Editing a nanobody against a perlucin-like protein

The target was a perlucin-like protein from the montium subgroup, possibly a single domain of it, and the binder was a nanobody. All structures and binding outcomes here were computed rather than measured.

Target sequence: MFRVCSLLVVLLSLSYLSEASKDSYKLVNVTSKYLLHNGNSLYYIDERSENWYVARKSCESMGFNLISFETIEEFNAINRFMDATGATKGYWTSGTDFIHLGHHAWFPNGISVPSELWGVSQPDNKNGQEHCDSFRYRGTYKMNDEPCTVKYFYVCELNLTP

Starting nanobody: QVQLQESGGGLVQAGGSLRLSCAASGRTSGILNMGWFRKAPGKEREFVAAIFRGLEITYYADSVKGRFAFSRDNAKNTVYLQMNSLKPEDTAVYYCVAVQSPRGSSTFVRLVNYWGQGTQVTVSS

The two are predicted to dock like this:
């Protein structure tokens, strides 16, 4: 199983959307995983649905954190890649208001989520239950706050700036 | 504290091969990811290759795919970059990088990045 997954991920790094090895039918049953780099950052995209807590722990266990978007340029670049994947769900980010209710910031660095990234009327803390932040809101280049228990895909980031 | 020491650089003719090594020493438990970046004069530092322990995946930049092979010897805390079919464009200082989670916090993970001093690779035409 992981030998086929590893081959798929390696081939994706070579040709972005290339299919893996000799037995393409085996790959249809494998959750898509992508690796990207831009400048000093590496990104891992996992299209297996998890709640925010599990997504965060998954990134951390691999030596990454859930993604933070400090610039609109980074946000747009990742979203353009997501257009190519045909995403059907939102993706978890490191954004949350757990530290300070109503103040959405990237975990763990504490930098505020830029206001330009939010969807119309977001964040809205619907029913007092939305404390975790996703992007690709309704397929757009926008963020939304969501219940942390909702299962979404997720993006991990590793920043290697010296 | 982790220290990274690169070796294996040097001068080689185009088409030749070199094997870079990066040995990690010190408090090396919790190293999760290792990789190589390179810096050429007049260019931004660029990603070359990385190995991710948690994913069991080796990832390469397009410019080196098929020519470079990254491997790890866990028993020696050492990674290797086998560089074949070298081109003048590969001329750069090559830096090893390691990412460590020194404690594994239950609330969040503070990752620490370590960089080596670099090893010069010069590919002559």
């Amino acid at each position: 199983m992981f030998r086929v997954c590893s081959l798929l991920v390696v081939l994706l790094s070579l040709s972005y959307l290339s299919e893996a090895s000799k037995d393409s039918y085996k790959l249809v049953n494998v959750t898509s995983k992508y690796l990207l780099h831009n400048g000093n950052s590496l990104y891992y995209i996992d299209e297996r649905s998890e709640n925010w807590y599990v997504a965060r722990k998954s990134c951390e266990s691999m030596g990454f954190n859930l993604i933070s978007f400090e610039t609109i340029e980074e946000f747009n670049a990742i979203n353009r890649f997501m257009d190519a994947t045909g995403a059907t769900k939102g993706y978890w980010t490191s954004g949350t208001d757990f530290i300070h209710l109503g103040h959405h910031a990237w975990f763990p660095n504490g930098i505020s989520v830029p206001s330009e990234l939010w969807g119309v009327s977001q964040p809205d803390n619907k029913n007092g239950q939305e404390h975790c932040d996703s992007f690709r809101y309704r397929g757009t280049y926008k963020m939304n706050d969501e219940p942390c228990t909702v299962k979404y895909f997720y993006v991990c980031e590793l920043n290697l700036t010296p | 504290q982790v220290q990274l020491q690169e070796s294996g650089g040097g001068l080689v003719q185009a088409g030749g091969s070199l094997r870079l090594s990066c040995a990690a020493s010190g408090r090396t438990s919790g190293i999760l990811n290792m990789g190589w970046f390179r810096k050429a004069p007049g260019k931004e530092r660029e990603f070359v290759a990385a190995i991710f322990r948690g994913l069991e995946i080796t990832y390469y930049a397009d410019s080196v795919k098929g020519r470079f092979a990254f491997s790890r010897d866990n028993a020696k805390n050492t990674v290797y970059l086998q560089m074949n079919s070298l081109k003048p464009e590969d001329t750069a200082v090559y830096y090893c990088v390691a990412v460590q989670s020194p404690r594994g916090s239950s609330t969040f993970v503070r990752l620490v990045n370590y960089w080596g001093q670099g090893t010069q690779v010069t590919v002559s035409s």

Numbering runs sequentially along each chain, not by an antibody scheme. In the starting model, the nanobody's CDR2 lay against the target's strand residues Leu35 to His37, Leu42 and Tyr44. CDR1 met the target's Met62 and Gly63, while CDR3 and the framework covered its Leu158 to Leu160 and Pro162.

Each variant was built from the incumbent, the best design so far, and compared with it. Edits were carried forward only when a variant became the incumbent. Edited positions always belong to the binder.

Variant 1. L55F+Y59I changed CDR2. Leu55 had touched the target's Tyr44 and Met62, while Tyr59 had covered its Leu35 to His37 and Leu42 and hydrogen-bonded to His37. This variant was predicted to bind far worse. No reliable pose emerged, but isoleucine cannot supply tyrosine's ring or hydroxyl, which may have mattered.

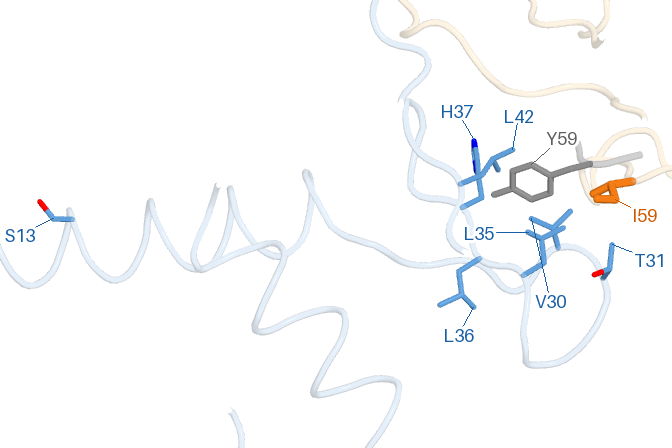
Y59I near the target's Leu35, His37 and Leu42, with the old side chain gray, the new one orange and target residues blue. Dashes in these pictures mark polar contacts in a single prediction; the description keeps to bonds found in a majority of the models.

Variant 2. L55V+V97A shortened the side chains resting on the target's Tyr44 and Met62 (Leu55) and its Leu160 (Val97). Introducing the pair sharply decreased predicted affinity. The binder's placement was uncertain, so lost hydrophobic contact is only a possible explanation.

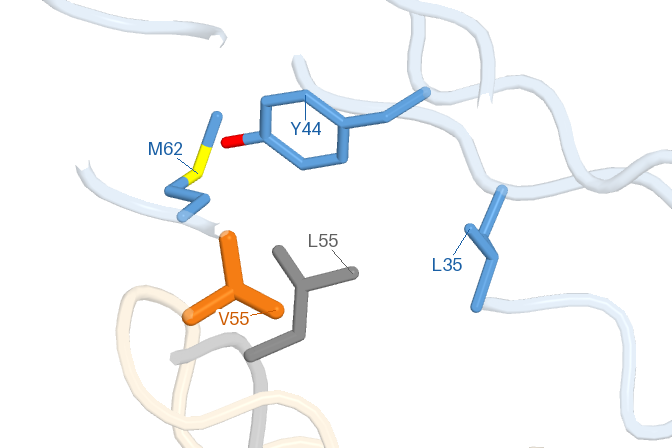
L55V beside the target's Leu35, Tyr44 and Met62.

Variant 3. T58F+L111M replaced Thr58, which had no consistent contact, and Leu111, which lay against the target's Gly63 and Phe64. The pair worsened modelled binding. Phe58 reached the target's Leu17 and Tyr25, and Met111 traded Phe64 for Glu60. The pose shifted and the binder's Asn33 lost its hydrogen bond to the target's Gly63, perhaps outweighing the new contacts.

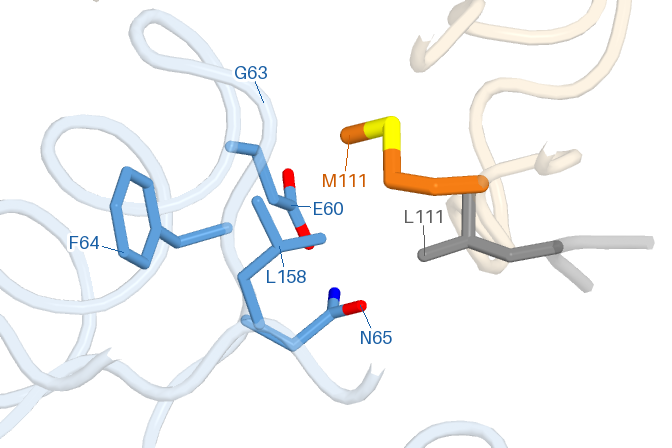
L111M near the target's Glu60, Gly63 and Phe64.

Variant 4. Y59F+L111I removed the hydroxyl from Tyr59, partner of the target's His37, and reshaped Leu111 beside its Gly63 and Phe64. The predicted change in binding was a decrease. In a shifted pose, Phe59 touched the target's Leu35 and Tyr44 without bonding to His37, and Ile111 kept only Gly63. The binder's Asn33 also lost its bond to Gly63. The hydroxyl may help anchor the pose, though this pair did not isolate it.

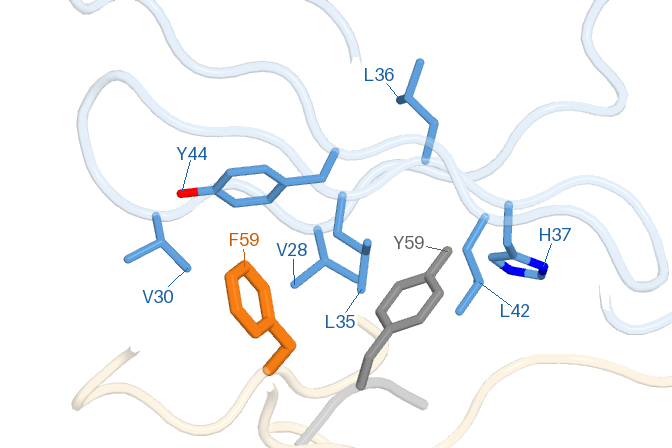
Y59F among the target's Leu35, His37, Leu42 and Tyr44.

Variant 5. L32A+F108I altered Leu32, which rested on the target's Met62 and Gly63, and Phe108, which grazed its Arg56 and Glu60. The modelled interface bound worse. Ala32 scarcely reached Gly63, and the binder's Tyr59 lost the target's Leu42. Ile108 met the target's Phe107 and Pro108, apparently without compensating.

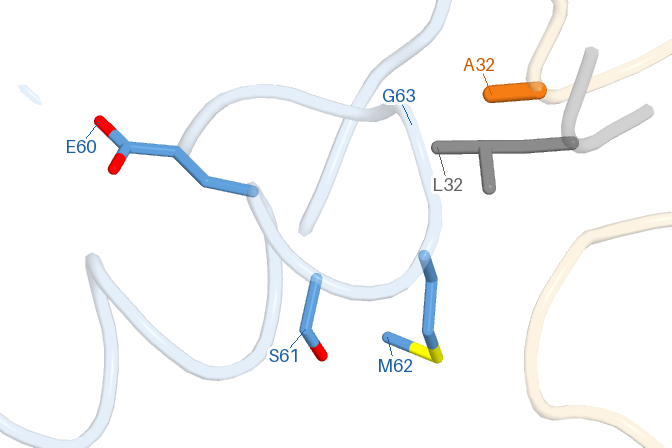
L32A near the target's Met62 and Gly63.

Variant 6. Y59K+L111P replaced the residues over the target's Leu35 to His37 (Tyr59) and its Gly63 and Phe64 (Leu111). These edits greatly decreased predicted affinity, leaving no dependable pose. Lysine brings charge to a largely hydrophobic patch and proline restricts the backbone, so either could have interfered.

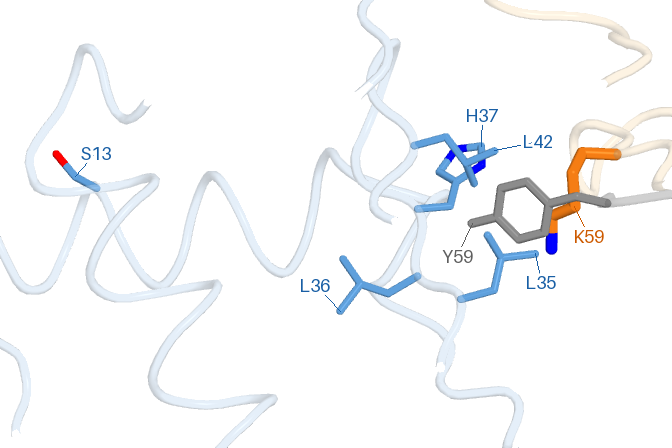
Y59K near the target's Leu35, His37 and Leu42.

Variant 7. L55W+V99F enlarged Leu55, beside the target's Tyr44 and Met62, and Val99, against its Leu158. The combination made computed binding much worse. The complex could not be modelled with confidence; the rings may have been hard to accommodate.

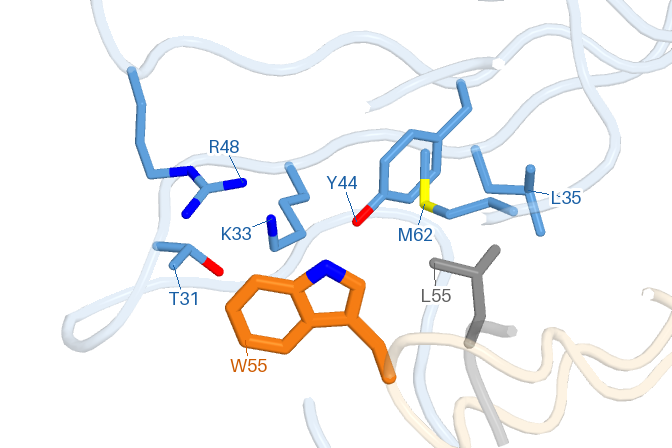
L55W near the target's Leu35, Tyr44 and Met62.

Variant 8. N33D+L111G changed Asn33, which hydrogen-bonded to the backbone of the target's Met62 and Gly63, and Leu111, which touched its Gly63 and Phe64. The prediction was a large drop in binding, with the pose unresolved. Aspartate lacks asparagine's hydrogen-bond donor and glycine has no side chain, so both edits plausibly weakened the hold on this segment.

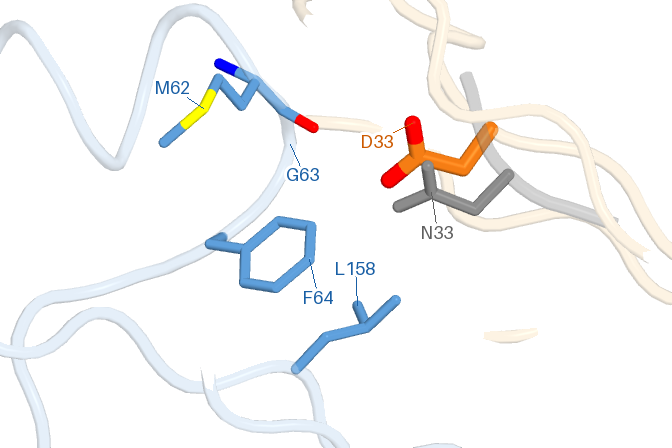
N33D beside the target's Met62, Gly63 and Phe64.

Variant 9. Y59W+V99A enlarged Tyr59, at the target's His37, and trimmed Val99, at its Leu158. The interface was expected to be far weaker, and no trustworthy pose was found. Together with the earlier edits at position 59, this suggested that an aromatic ring might not suffice without tyrosine's shape and hydroxyl.

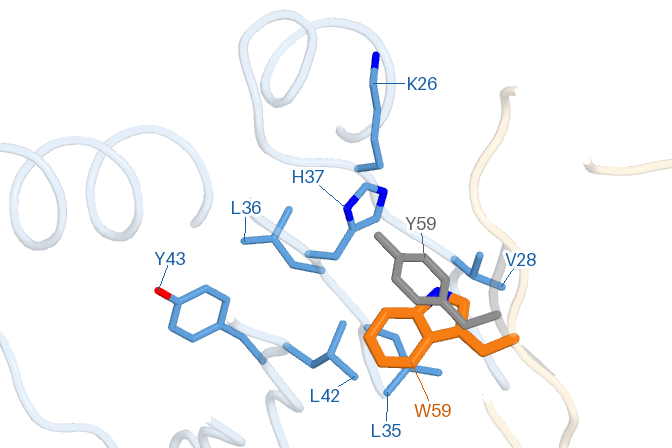
Y59W near the target's Leu35, Leu36, His37 and Leu42.

Variant 10. V99I+N113S edited CDR3, where Val99 touched the target's Leu158, and Asn113 touched its Leu160 and hydrogen-bonded to its Asn159 backbone. Introducing them cut predicted affinity steeply. The pose was uncertain, but serine may be too short for that bond, or position 99 may fit valine closely.

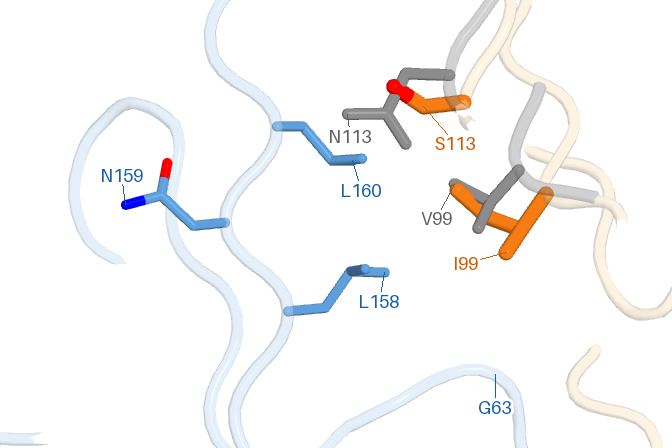
V99I+N113S beside the target's Leu158, Asn159 and Leu160.

Variant 11. A50W+F52W replaced Ala50, which brushed the target's Leu42, and Phe52, which sat against its Leu35, Leu42 and Phe64. Modelled binding became far worse. Trp50 reached the target's Leu42, Leu158 and Leu160, and Trp52 bonded to its Met62 backbone. However, the pose moved, separating the binder's Asn33, Leu55 and Tyr59 from the target's Gly63, Tyr44 and Leu36, respectively. The added bulk probably disturbed a better fit.

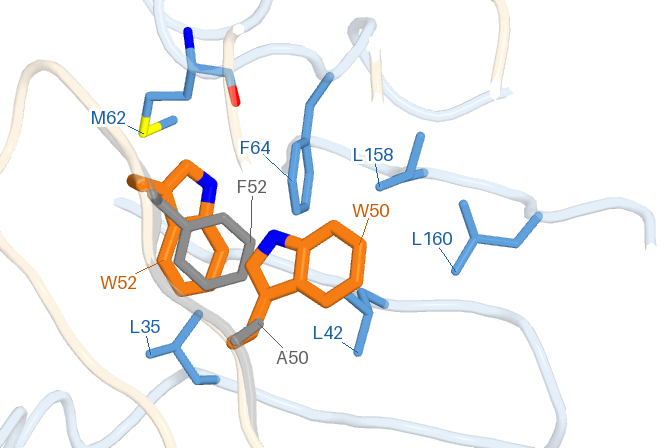
A50W+F52W near the target's Leu35, Leu42, Met62, Phe64, Leu158 and Leu160, with the earlier binder superimposed.

Variant 12. N33L+T107Y changed Asn33, bonded to the target's Met62 and Gly63 backbone, and Thr107, which had no lasting contact. The computed effect was a large decrease in binding, without a credible pose. Like aspartate, leucine cannot donate a side-chain hydrogen bond, which again pointed tentatively to the amide at position 33.

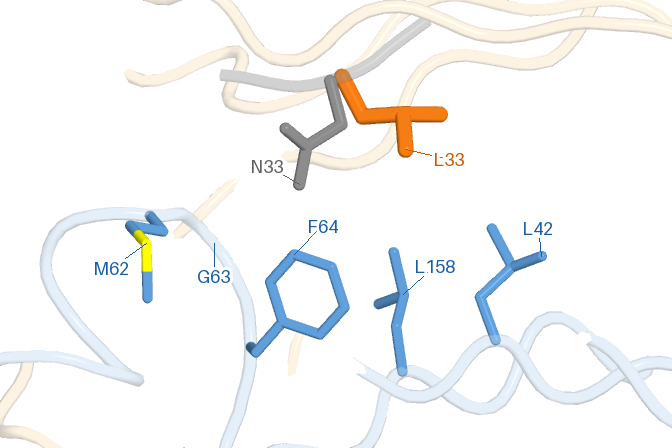
N33L, overlaid on the incumbent's pose, near the target's Met62, Gly63 and Phe64.

Variant 13. T107I+F108L replaced Thr107, without a regular partner, and Phe108, lightly touching the target's Arg56 and Glu60. This variant was predicted to bind worse. Ile107 grazed Glu60 and Leu108 met the target's Phe107. These contacts did not explain the decline.

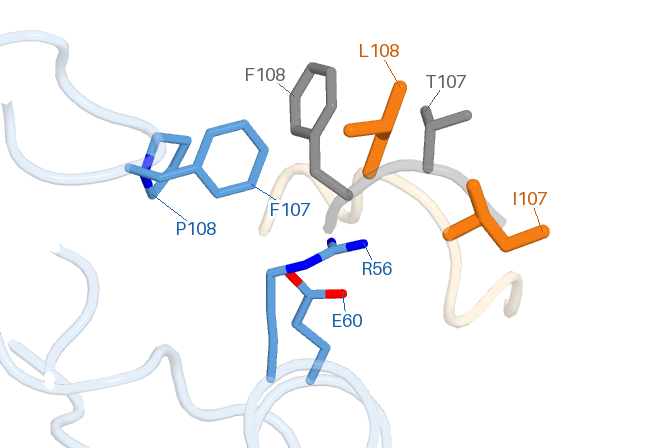
T107I+F108L near the target's Arg56, Glu60, Phe107 and Pro108.

Variant 14. G54A+I57L altered Gly54 and Ile57, which only skimmed the target's Met62 and Leu35, respectively. Introducing the pair increased predicted affinity, and it became the incumbent. Ala54 now nestled against Met62 and Leu57 against Leu35. An added methyl group and a relocated branch probably filled small hydrophobic gaps, though their separate contributions were unknown.

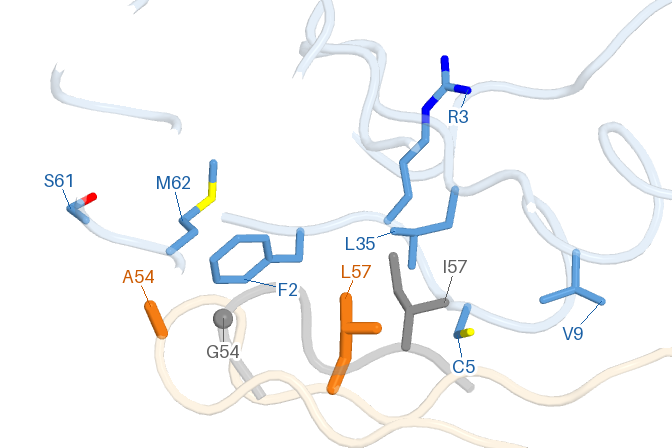
G54A+I57L beside the target's Leu35, Ser61 and Met62.

Variant 15. L57Y+L111M changed the incumbent's Leu57, on the target's Leu35, and Leu111, on its Gly63 and Phe64. Modelled binding stayed about the same, so the incumbent remained. Tyr57 kept Leu35, and Met111 again traded Phe64 for the target's Glu60. Both positions seemed to allow some variation, hinting that T58F was the costlier edit in variant 3.

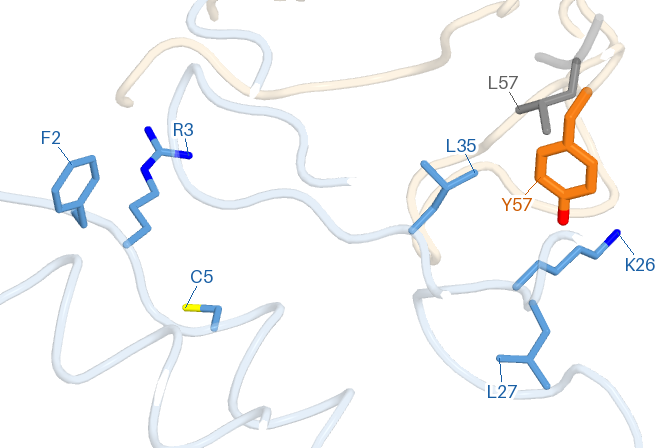
L57Y near the target's Lys26, Leu27 and Leu35.

Variant 16. A54D+V99F replaced Ala54, against the target's Met62, and Val99, against its Leu158. The predicted change was a large decrease in binding, and the pose was unreliable. A charge beside methionine may be unfavorable, but V99F had also accompanied a large drop in variant 7.

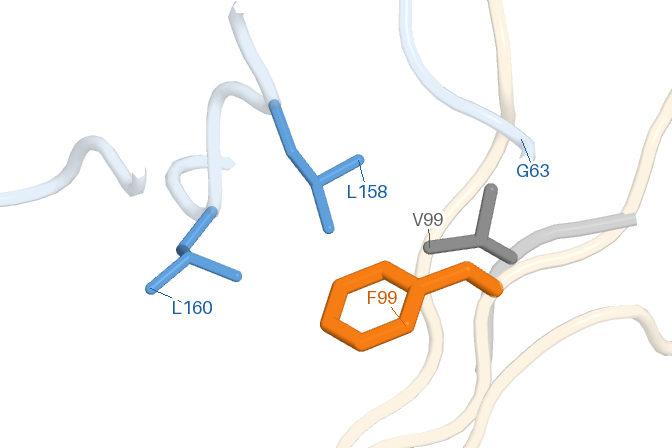
V99F near the target's Gly63, Leu158 and Leu160.

Variant 17. L57T+P102R changed Leu57, resting on the target's Leu35, and Pro102, which had no steady partner. The interface was predicted to bind better, making this variant the incumbent. Thr57 gave up Leu35 and hydrogen-bonded to the target's Lys26, while the binder's Leu111 gained the target's Asn65. Arg102 made no consistent contact. The new bond may have helped, as might replacing proline in CDR3.

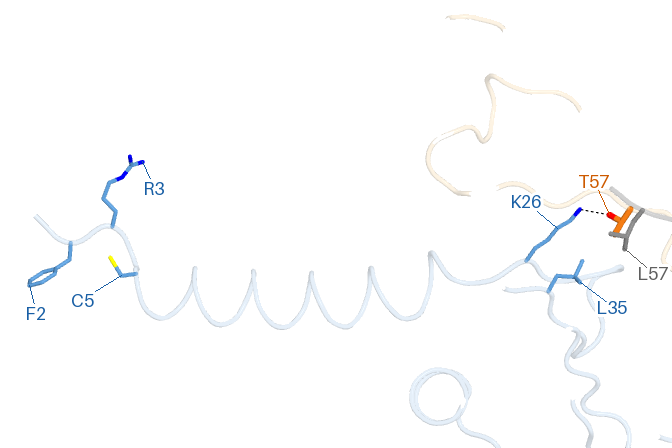
L57T near the target's Lys26 and Leu35.

The best design overall was variant 17, carrying G54A+I57T+P102R relative to the start. It was predicted to bind far better than the starting nanobody, with a confidently modelled interface.

Final nanobody: QVQLQESGGGLVQAGGSLRLSCAASGRTSGILNMGWFRKAPGKEREFVAAIFRALETTYYADSVKGRFAFSRDNAKNTVYLQMNSLKPEDTAVYYCVAVQSRRGSSTFVRLVNYWGQGTQVTVSS

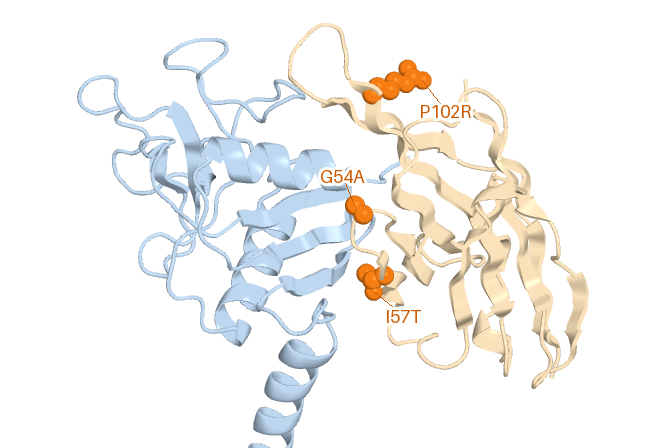
The final complex, with the target pale blue, the binder pale orange and side chains that differ from the start as orange spheres.

For this target, the predictions favored a hydrophobic core held by a few polar anchors, although paired edits left each residue's role an inference. The binder's anchors were Tyr59, with a ring and hydroxyl for the target's Leu35 to His37, and the amides of Asn33 and Asn113, for the target backbone at Met62, Gly63 and Asn159. Around them, the binder's Phe47, Phe52 and Leu55 covered the target's Leu35, Leu42, Tyr44 and Phe64. Its compact Val97 and Val99 met the target's Leu160 and Leu158, and Leu111, or possibly methionine, suited the target's Gly63 loop.

The favored changes lay at the edge of this core: a small nonpolar residue at binder position 54 for the target's Met62, and threonine at 57 for its Lys26, accompanied by Arg102. The predictions argued against replacing the anchors, resizing Leu55 or Val99, crowding positions 50 and 52, and putting charge against hydrophobic patches. New contacts were not favored when they came with a displaced pose and lost anchoring bonds.